Editing a minibinder against a Pseudomonadota N-acetyltransferase

The target was an N-acetyltransferase from Pseudomonadota: MQIAQATSENARAVAEIHVAAWRAAYRSIVPDDYLASLSIERREAKWSECIAAGDPTLLAAKKAGVVQGWLSFGKCRDIGSHKSEAEVWAIYVSPTAWSTGVGHLLWLRAKELMLEKGFKSCSLWVFPQNERAIKFYRSIGFAHDGAAAKNFELGGVLLQEVRFVSQFCY

The starting binder was: GDDDDDDDPEANRLIDEVKKVVKDKKASPEEIRKAFKKAFKYLSKKYGFRYQEDFLEKLNREVGEELLKRGYFNFYDWIFR

Predicted starting complex, target first:
């Protein structure tokens, strides 16, 4: 398993995993009709732009040249955040590669890069109903920090996410 | 925008109501939720769910800062989630 920054050739695979992971992980949270309407092409275009710009940082996990998962991170986007605060913007593993440790490898590499860039902490947002993801985030050192939940109007439904934070030790 | 201006006056009115309540400091979360539900219901029925991403992008462009202050995600962030 090789972890490296995504290249333009990876944008389609990143987008395909993005949509597949949403449909698999959020079936009981996000409306089915919305999940069915997700556009791989729209996401491929957006990720291609990000890869060309180098921002956010997009890491791909590859096995024999096949993308198995990815993680995007950058500066924290929350109002009032400090420049030393990073954020995992998204992390998705192909549903066929779940429980194989790909997410942990992506996180370890992302954390190493965050430390090299001078970040002192990292946050992420997660649906509270996503018990699998929360269990994973706790296992890699994230904890719910008590920040107010954020709203997400999607498919005619109000969804909320909660924030988890990891403080880095020197 | 389209060259032919295929504007939908009802869609525009419902979108404007969302923008209005998001900017209104006195508006309750319930009032904001109701405005979103009305717009989503109309747009989903007339255009299907594929236009919902366009609607969210439009709101983010026009009232994204106010949405963030109200505890909503920025739409640009949404597409990357």
């Amino acid at each position: 398993m090789q972890i490296a920054q995504a290249t333009s050739e990876n944008a389609r695979a990143v987008a395909e995993i993005h949509v597949a992971a949403w449909r698999a992980a959020y079936r009981s949270i996000v409306p089915d009709d919305y999940l069915a309407s997700l556009s791989i092409e729209r996401r491929e275009a957006k990720w291609s732009e990000c890869i060309a710009a180098g921002d956010p940082t997009l890491l791909a996990a590859k096995k024999a040249g096949v993308v198995q998962g990815w993680l995007s991170f950058g500066k924290c986007r929350d109002i009032g955040s400090h420049k030393s605060e990073a954020e995992v913007w998204a992390i998705y593993v192909s549903p066929t590669a779940w429980s194989t440790g790909v997410g942990h490898l992506l996180w370890l590499r992302a954390k190493e890069l965050m430390l090299e860039k001078g970040f002192k902490s990292c946050s992420l947002w997660v649906f509270p109903q996503n018990e699998r993801a929360i269990k994973f985030y706790r296992s890699i050192g994230f904890a719910h920090d008590g920040a107010a939940a954020k709203n997400f109007e999607l498919g005619g439904v109000l969804l909320q996410e909660v924030r988890f934070v990891s403080q880095f030790c020197y | 925008g389209d060259d032919d201006d295929d504007d939908d006056p009802e869609a525009n009115r419902l979108i404007d109501e969302v923008k209005k309540v998001v900017k209104d400091k006195k508006a309750s979360p319930e009032e904001i939720r109701k405005a979103f539900k009305k717009a989503f219901k109309y747009l989903s029925k007339k255009y299907g769910f594929r236009y919902q991403e366009d609607f969210l992008e439009k709101l983010n462009r026009e009232v994204g800062e106010e949405l963030l202050k109200r505890g909503y995600f920025n739409f640009y962030d949404w597409i990357f989630r």

All structures and changes in binding came from computational prediction, and none was measured at the bench.

The binder edits F73D+F80L ranked worse than the starting design. F73 had lain against target W125, K150, F152 and E161, and F80 against target K46, W47, C50 and W89. The variant could not be placed reliably. An aspartate among aromatic rings and beside a glutamate was plausibly costly, but either edit could have been responsible.

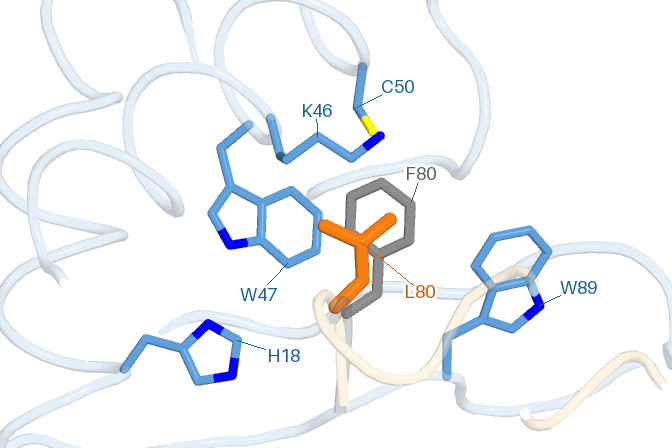
F80L is shown near target K46, W47, C50 and W89, with the old side chain gray, the new one orange and target residues blue. In every panel, a dashed line is a polar contact in that particular model; the text follows the consensus of the predictions, so the two can differ.

With W78V, predicted affinity fell steeply. The tryptophan had rested on target Y34, F152 and L154, and without it the binding mode was uncertain. Valine was probably too small to span that hydrophobic patch.

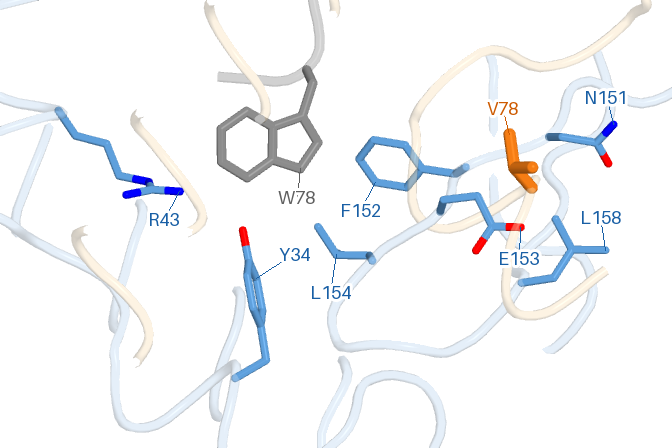
W78V is overlaid on the earlier pose beside target Y34, F152 and L154.

Y76L+I79Q ranked better and became the best design so far. Neither residue at binder loop position 76 touched the target consistently. I79 had contacted target R42, R43 and K46, whereas glutamine kept only K46, and binder R81 lost its hydrogen bond to the backbone of target W125. A polar residue may have suited those basic surroundings, but the contacts did not explain the gain.

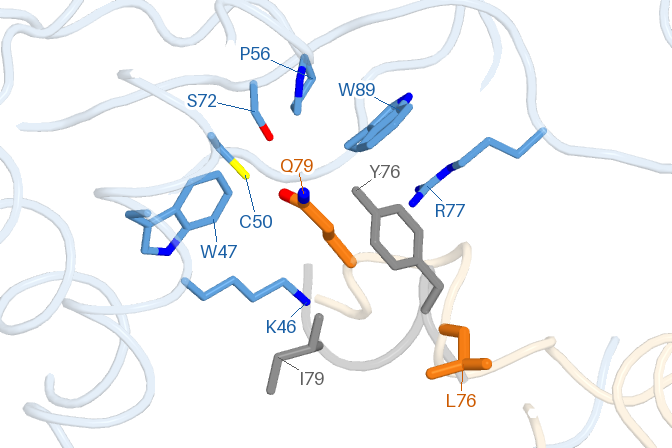
Y76L+I79Q is shown with target K46, W47, R77 and W89.

Predicted binding was weaker with F40A+F75L. F40, in the binder's second helix, had covered target G155 and G156, while F75, in its C-terminal loop, had leaned on target F152. Neither smaller replacement held a lasting contact, suggesting that at least one ring was needed for its reach.

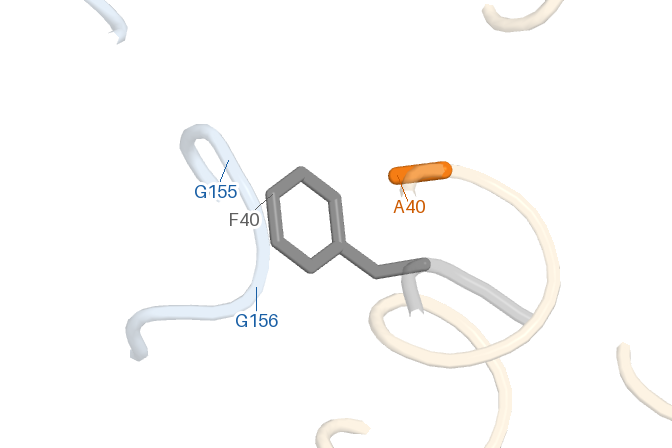
F40A is shown opposite target G155 and G156.

E57F+F75H was predicted to be deleterious. E57, in the binder's third helix, had formed a salt bridge with target R42, whereas phenylalanine only grazed target R42 and K46. H75 still met target F152. The lost charge pair was the more obvious suspect, though the edits were not separated.

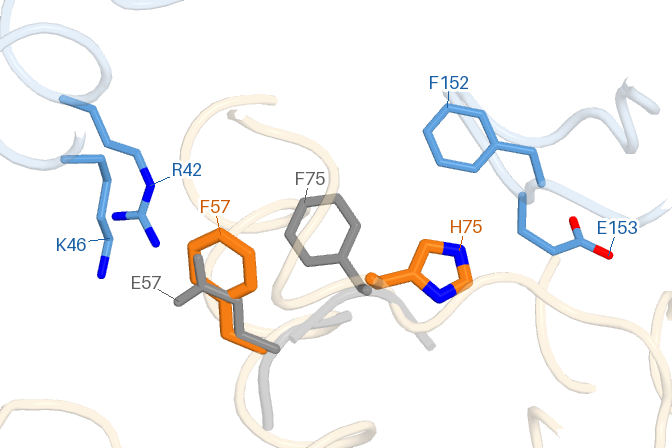
E57F+F75H is shown with target R42, K46 and F152.

F49P+L56Q raised predicted affinity, and both edits were carried forward. L56, in the binder's third helix, had scarcely reached target E153 and L154. Glutamine nestled against target Y34 and L154 and hydrogen-bonded to the backbone of E153 and G155, a role suited to an amide that can both donate and accept. In the binder's preceding loop, proline kept the contact of F49 with target D33 but gave up Y34, while nearby binder Q52 gained a hydrogen bond to that tyrosine's backbone.

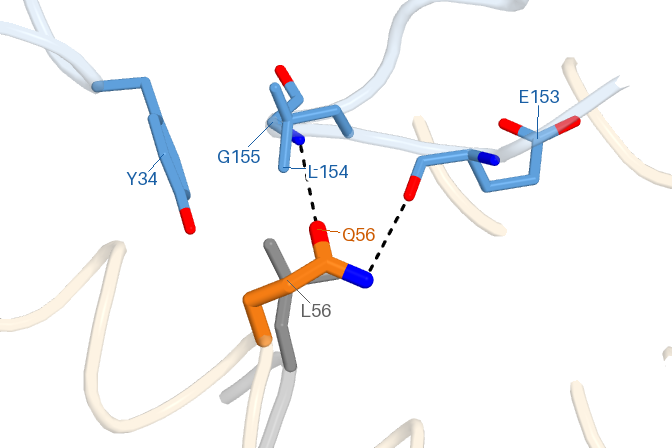
L56Q is shown among target Y34, E153, L154 and G155.

K37P+Y72F ranked far worse than the best design so far. K37 had touched target G156, and Y72 target N151 and L158. No dependable pose emerged. Proline probably disrupted the binder's second helix, although losing the tyrosine hydroxyl may also have mattered.

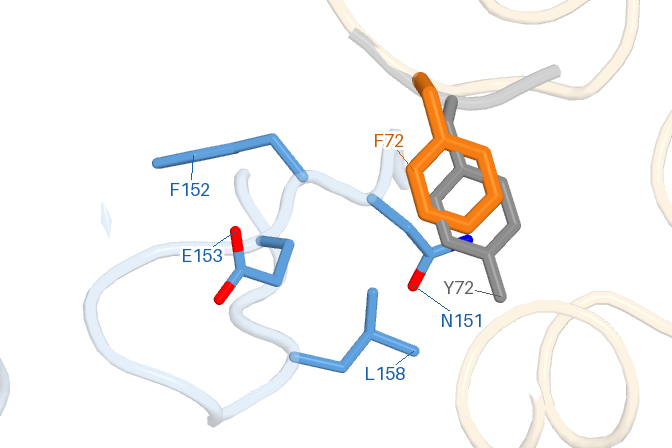
Y72F is shown beside target N151, F152 and L158.

For P49R+F80Y, predicted binding was much weaker. P49 had sat against target D33, while F80 by then only brushed target H18, K46 and A90. With the variant's placement unresolved, a looser loop at 49 and a poorly accommodated hydroxyl at 80 both remained possible causes.

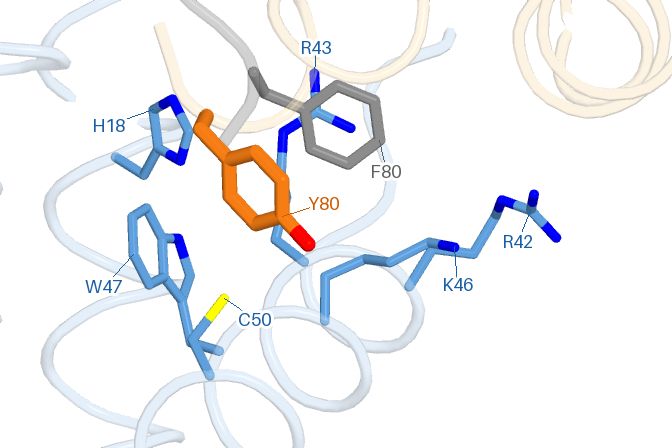
F80Y is shown with target H18, K46, W47 and C50.

R33L+G71H lowered predicted affinity sharply. R33, in the binder's second helix, had lain on target L158, and G71 had only skimmed target K150 and N151. The new complex was too uncertain to interpret. Glycine may have allowed a loop shape that histidine resisted, or leucine may have been a poor substitute for the long arginine.

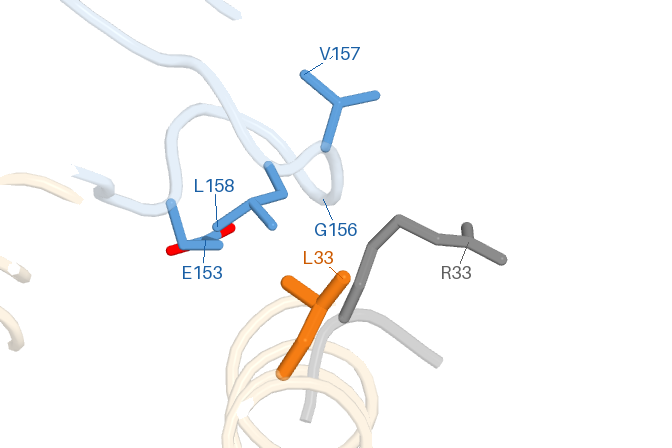
R33L is shown near target E153, G156, V157 and L158.

D77L was predicted to be strongly deleterious. The aspartate had made only marginal contact with target R77, although they had formed a salt bridge in the starting design. Leucine left the binder without a well-defined pose, so the carboxylate perhaps offset the nearby positive charge or helped shape the loop.

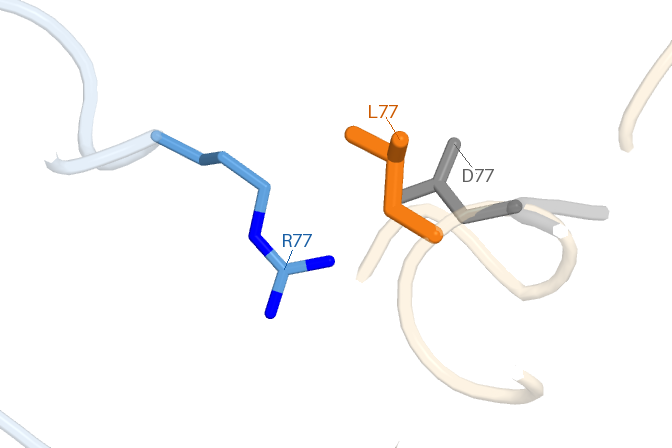
D77L is shown next to target R77.

F36W+F80Y ranked worse. Tryptophan kept the contact that F36 had made from the binder's second helix to target E153. Position 80 stayed loosely engaged, moving from target H18, K46 and A90 to W89 and A90. These modest changes offered no clear reason for the decline.

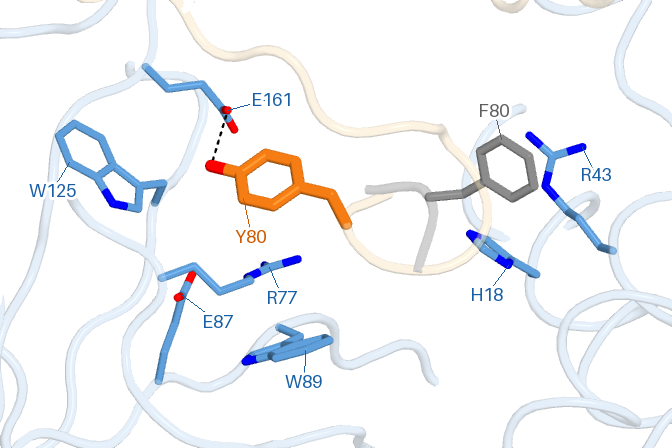
F80Y is shown with target H18, R77, W89 and W125.

Predicted affinity fell a long way with the reversion Q56L. Leucine could not make the glutamine's hydrogen bonds to the backbone of target E153 and G155, lost target Y34, and only just reached E153 and L154. Binder Q52 also lost its hydrogen bond to target Y34. Since binder P49 stayed in place, this variant isolated the value of Q56, which most likely lay in its polar contacts.

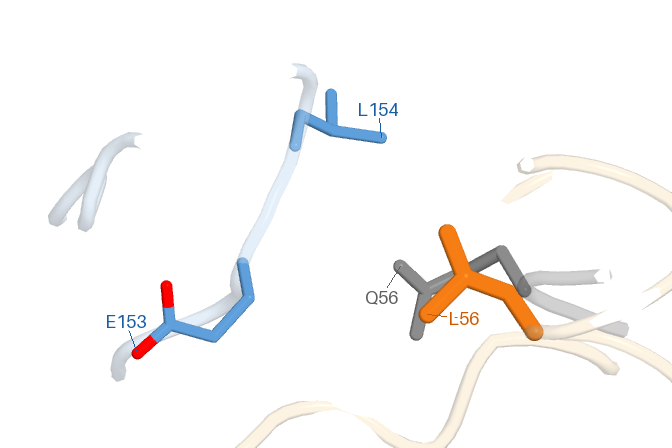
Q56L is shown beside target E153 and L154.

Y72M+F73Y ranked much worse. Y72 had contacted target N151 and L158, while F73 had filled the site between target W125, K150, F152 and E161 and paired its backbone with target N151. The variant had no trustworthy pose. An added hydroxyl may have crowded that site, or the ring at 72 may have been missed.

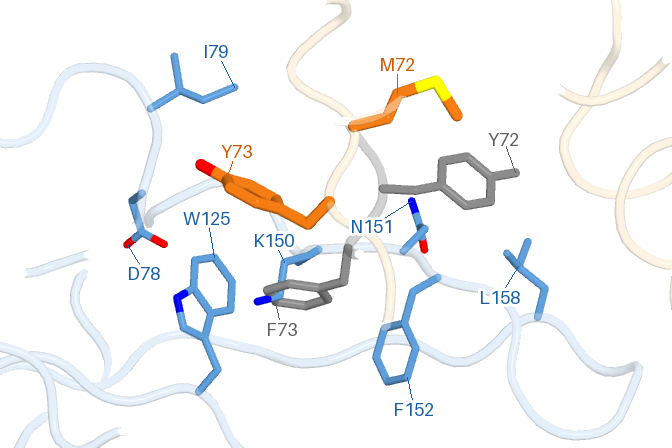
Y72M+F73Y is shown with target W125, K150, N151, F152 and L158.

F80N made predicted binding far weaker. The ring had been only in light contact with target H18, K46 and A90, yet the asparagine variant could not be positioned with confidence. Those contacts hardly accounted for the loss, though a small polar group may have been ill suited to the nearby hydrophobic surface of target W47, C50 and W89.

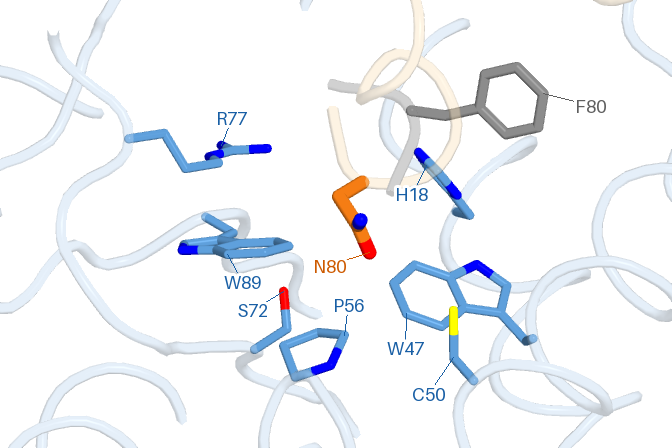
F80N is shown near target H18, W47, C50 and W89.

F73L was predicted to be beneficial and joined the best design so far. Leucine preserved the contacts with target W125, K150, F152 and E161 and the backbone pairing with N151. Elsewhere, binder Q52 gained contact with target S37, binder Q79 with target K46, and the backbone of binder R81 hydrogen-bonded to target H18. The site evidently did not require a ring, and a smaller hydrophobic residue may have let the loop settle better.

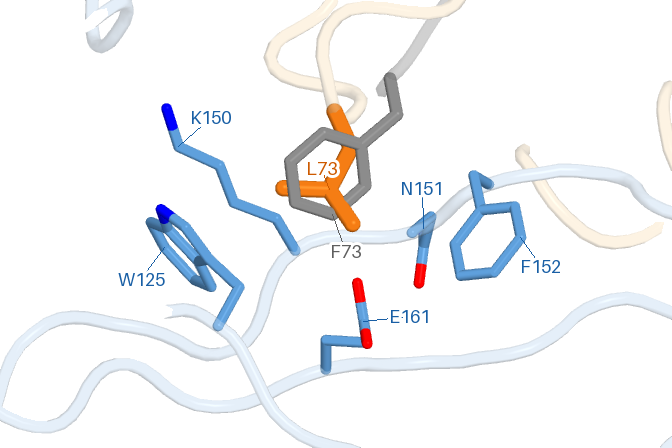
F73L is shown among target W125, K150, N151, F152 and E161.

With N74D+Q79I, predicted affinity dropped heavily. N74 had been at the edge of contact with target R77, and Q79 had lain along target R42 and K46. The pose became unreliable. The result fitted a preference for glutamine over isoleucine at 79, but that exchange was never made alone, and the new charge at 74 could have contributed.

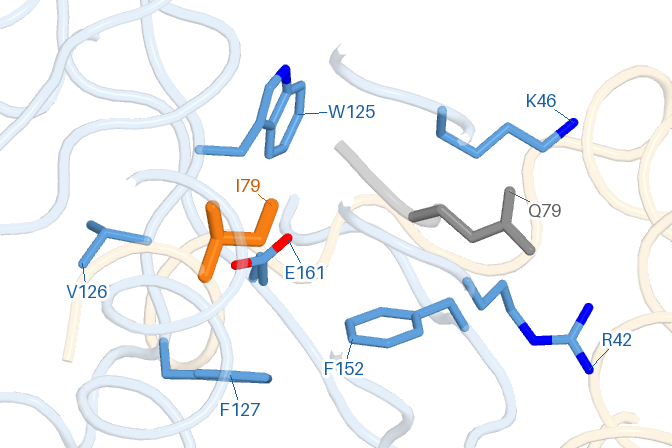
Q79I is overlaid on the earlier pose with target R42, K46, W125 and F152.

P29K+K37R ranked far worse. P29 had been in glancing contact with target N151, E153 and L158, and lysine retained only a faint touch on N151. Either residue at 37 just reached target G156. Binder S44 lost a hydrogen bond to target D33, but little else in the contacts explained so large a fall.

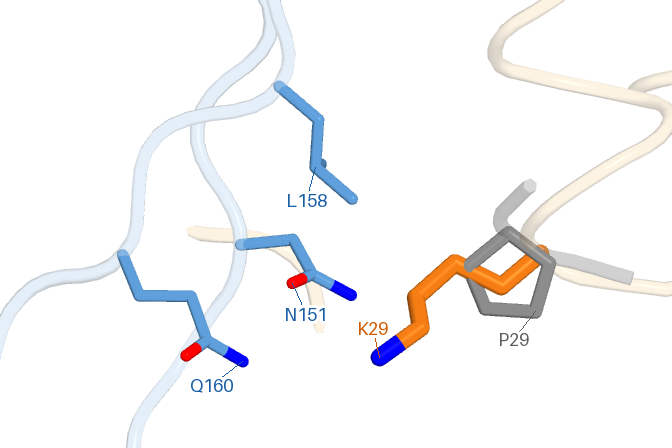
P29K is shown near target N151, L158 and Q160.

P29W+P49L also gave much weaker predicted binding. Tryptophan made fuller contact with target N151 and L158, while leucine at 49 kept target D33 and lost A36. Binder S44 and Q52 lost their links to target D33 and S37, respectively. One or both prolines may have helped set the binder's geometry in a way that extra contact could not replace.

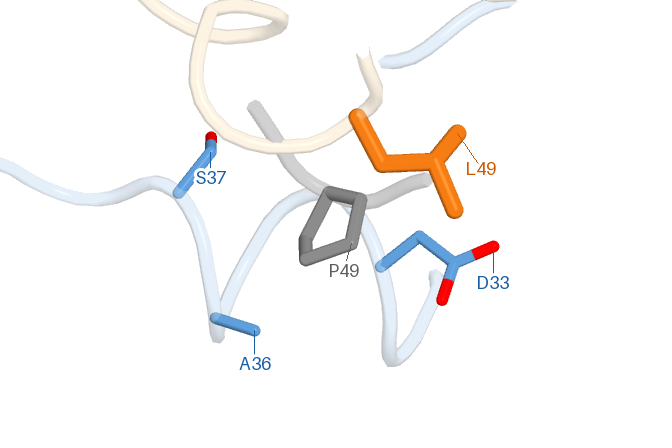
P49L is shown beside target D33, A36 and S37.

The best design overall carried F49P+L56Q+F73L+Y76L+I79Q, ranked far better than the start and had a confidently predicted interface. Its sequence was: GDDDDDDDPEANRLIDEVKKVVKDKKASPEEIRKAFKKAFKYLSKKYGPRYQEDFQEKLNREVGEELLKRGYLNFLDWQFR

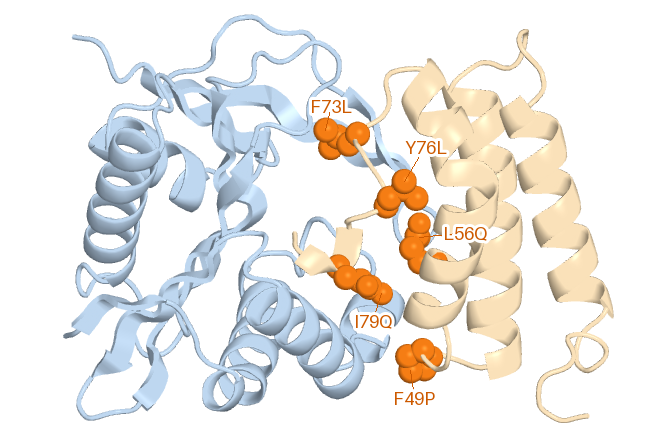
The final complex is shown with the target pale blue, the binder pale orange and the side chains of F49P+L56Q+F73L+Y76L+I79Q as orange spheres.

The predictions favored a binder with a polar face on its third helix. The clearest preference there was glutamine over leucine at 56, hydrogen-bonding to the backbone of target E153 and G155. Alongside it, binder Q52 lay against target D33, Y34 and S37, and the acidic binder residues E53, D54 and E57 paired with target R42. From the second helix, binder R33, F36 and F40 covered the target stretch from E153 to L158.

In the binder's C-terminal loop, the predictions favored hydrophobic side chains of particular sizes: leucine at 73 against target W125 and F152, tryptophan at 78 on target Y34, and phenylalanine at 80 by target W47 and W89. They also favored aspartate at 77, near target R77. Binder R81, never edited, formed a salt bridge with target E161 and used its backbone to hydrogen-bond to target H18, W22 and Y92.

The edits most clearly disfavored were those that put leucine at binder position 56 or 77, shrank 78 to valine or made 80 small and polar. Paired edits argued more tentatively for keeping binder P29, P49, Q79 and the rings at 40, 72 and 75, and for avoiding proline at 37 and tyrosine at 73 or 80.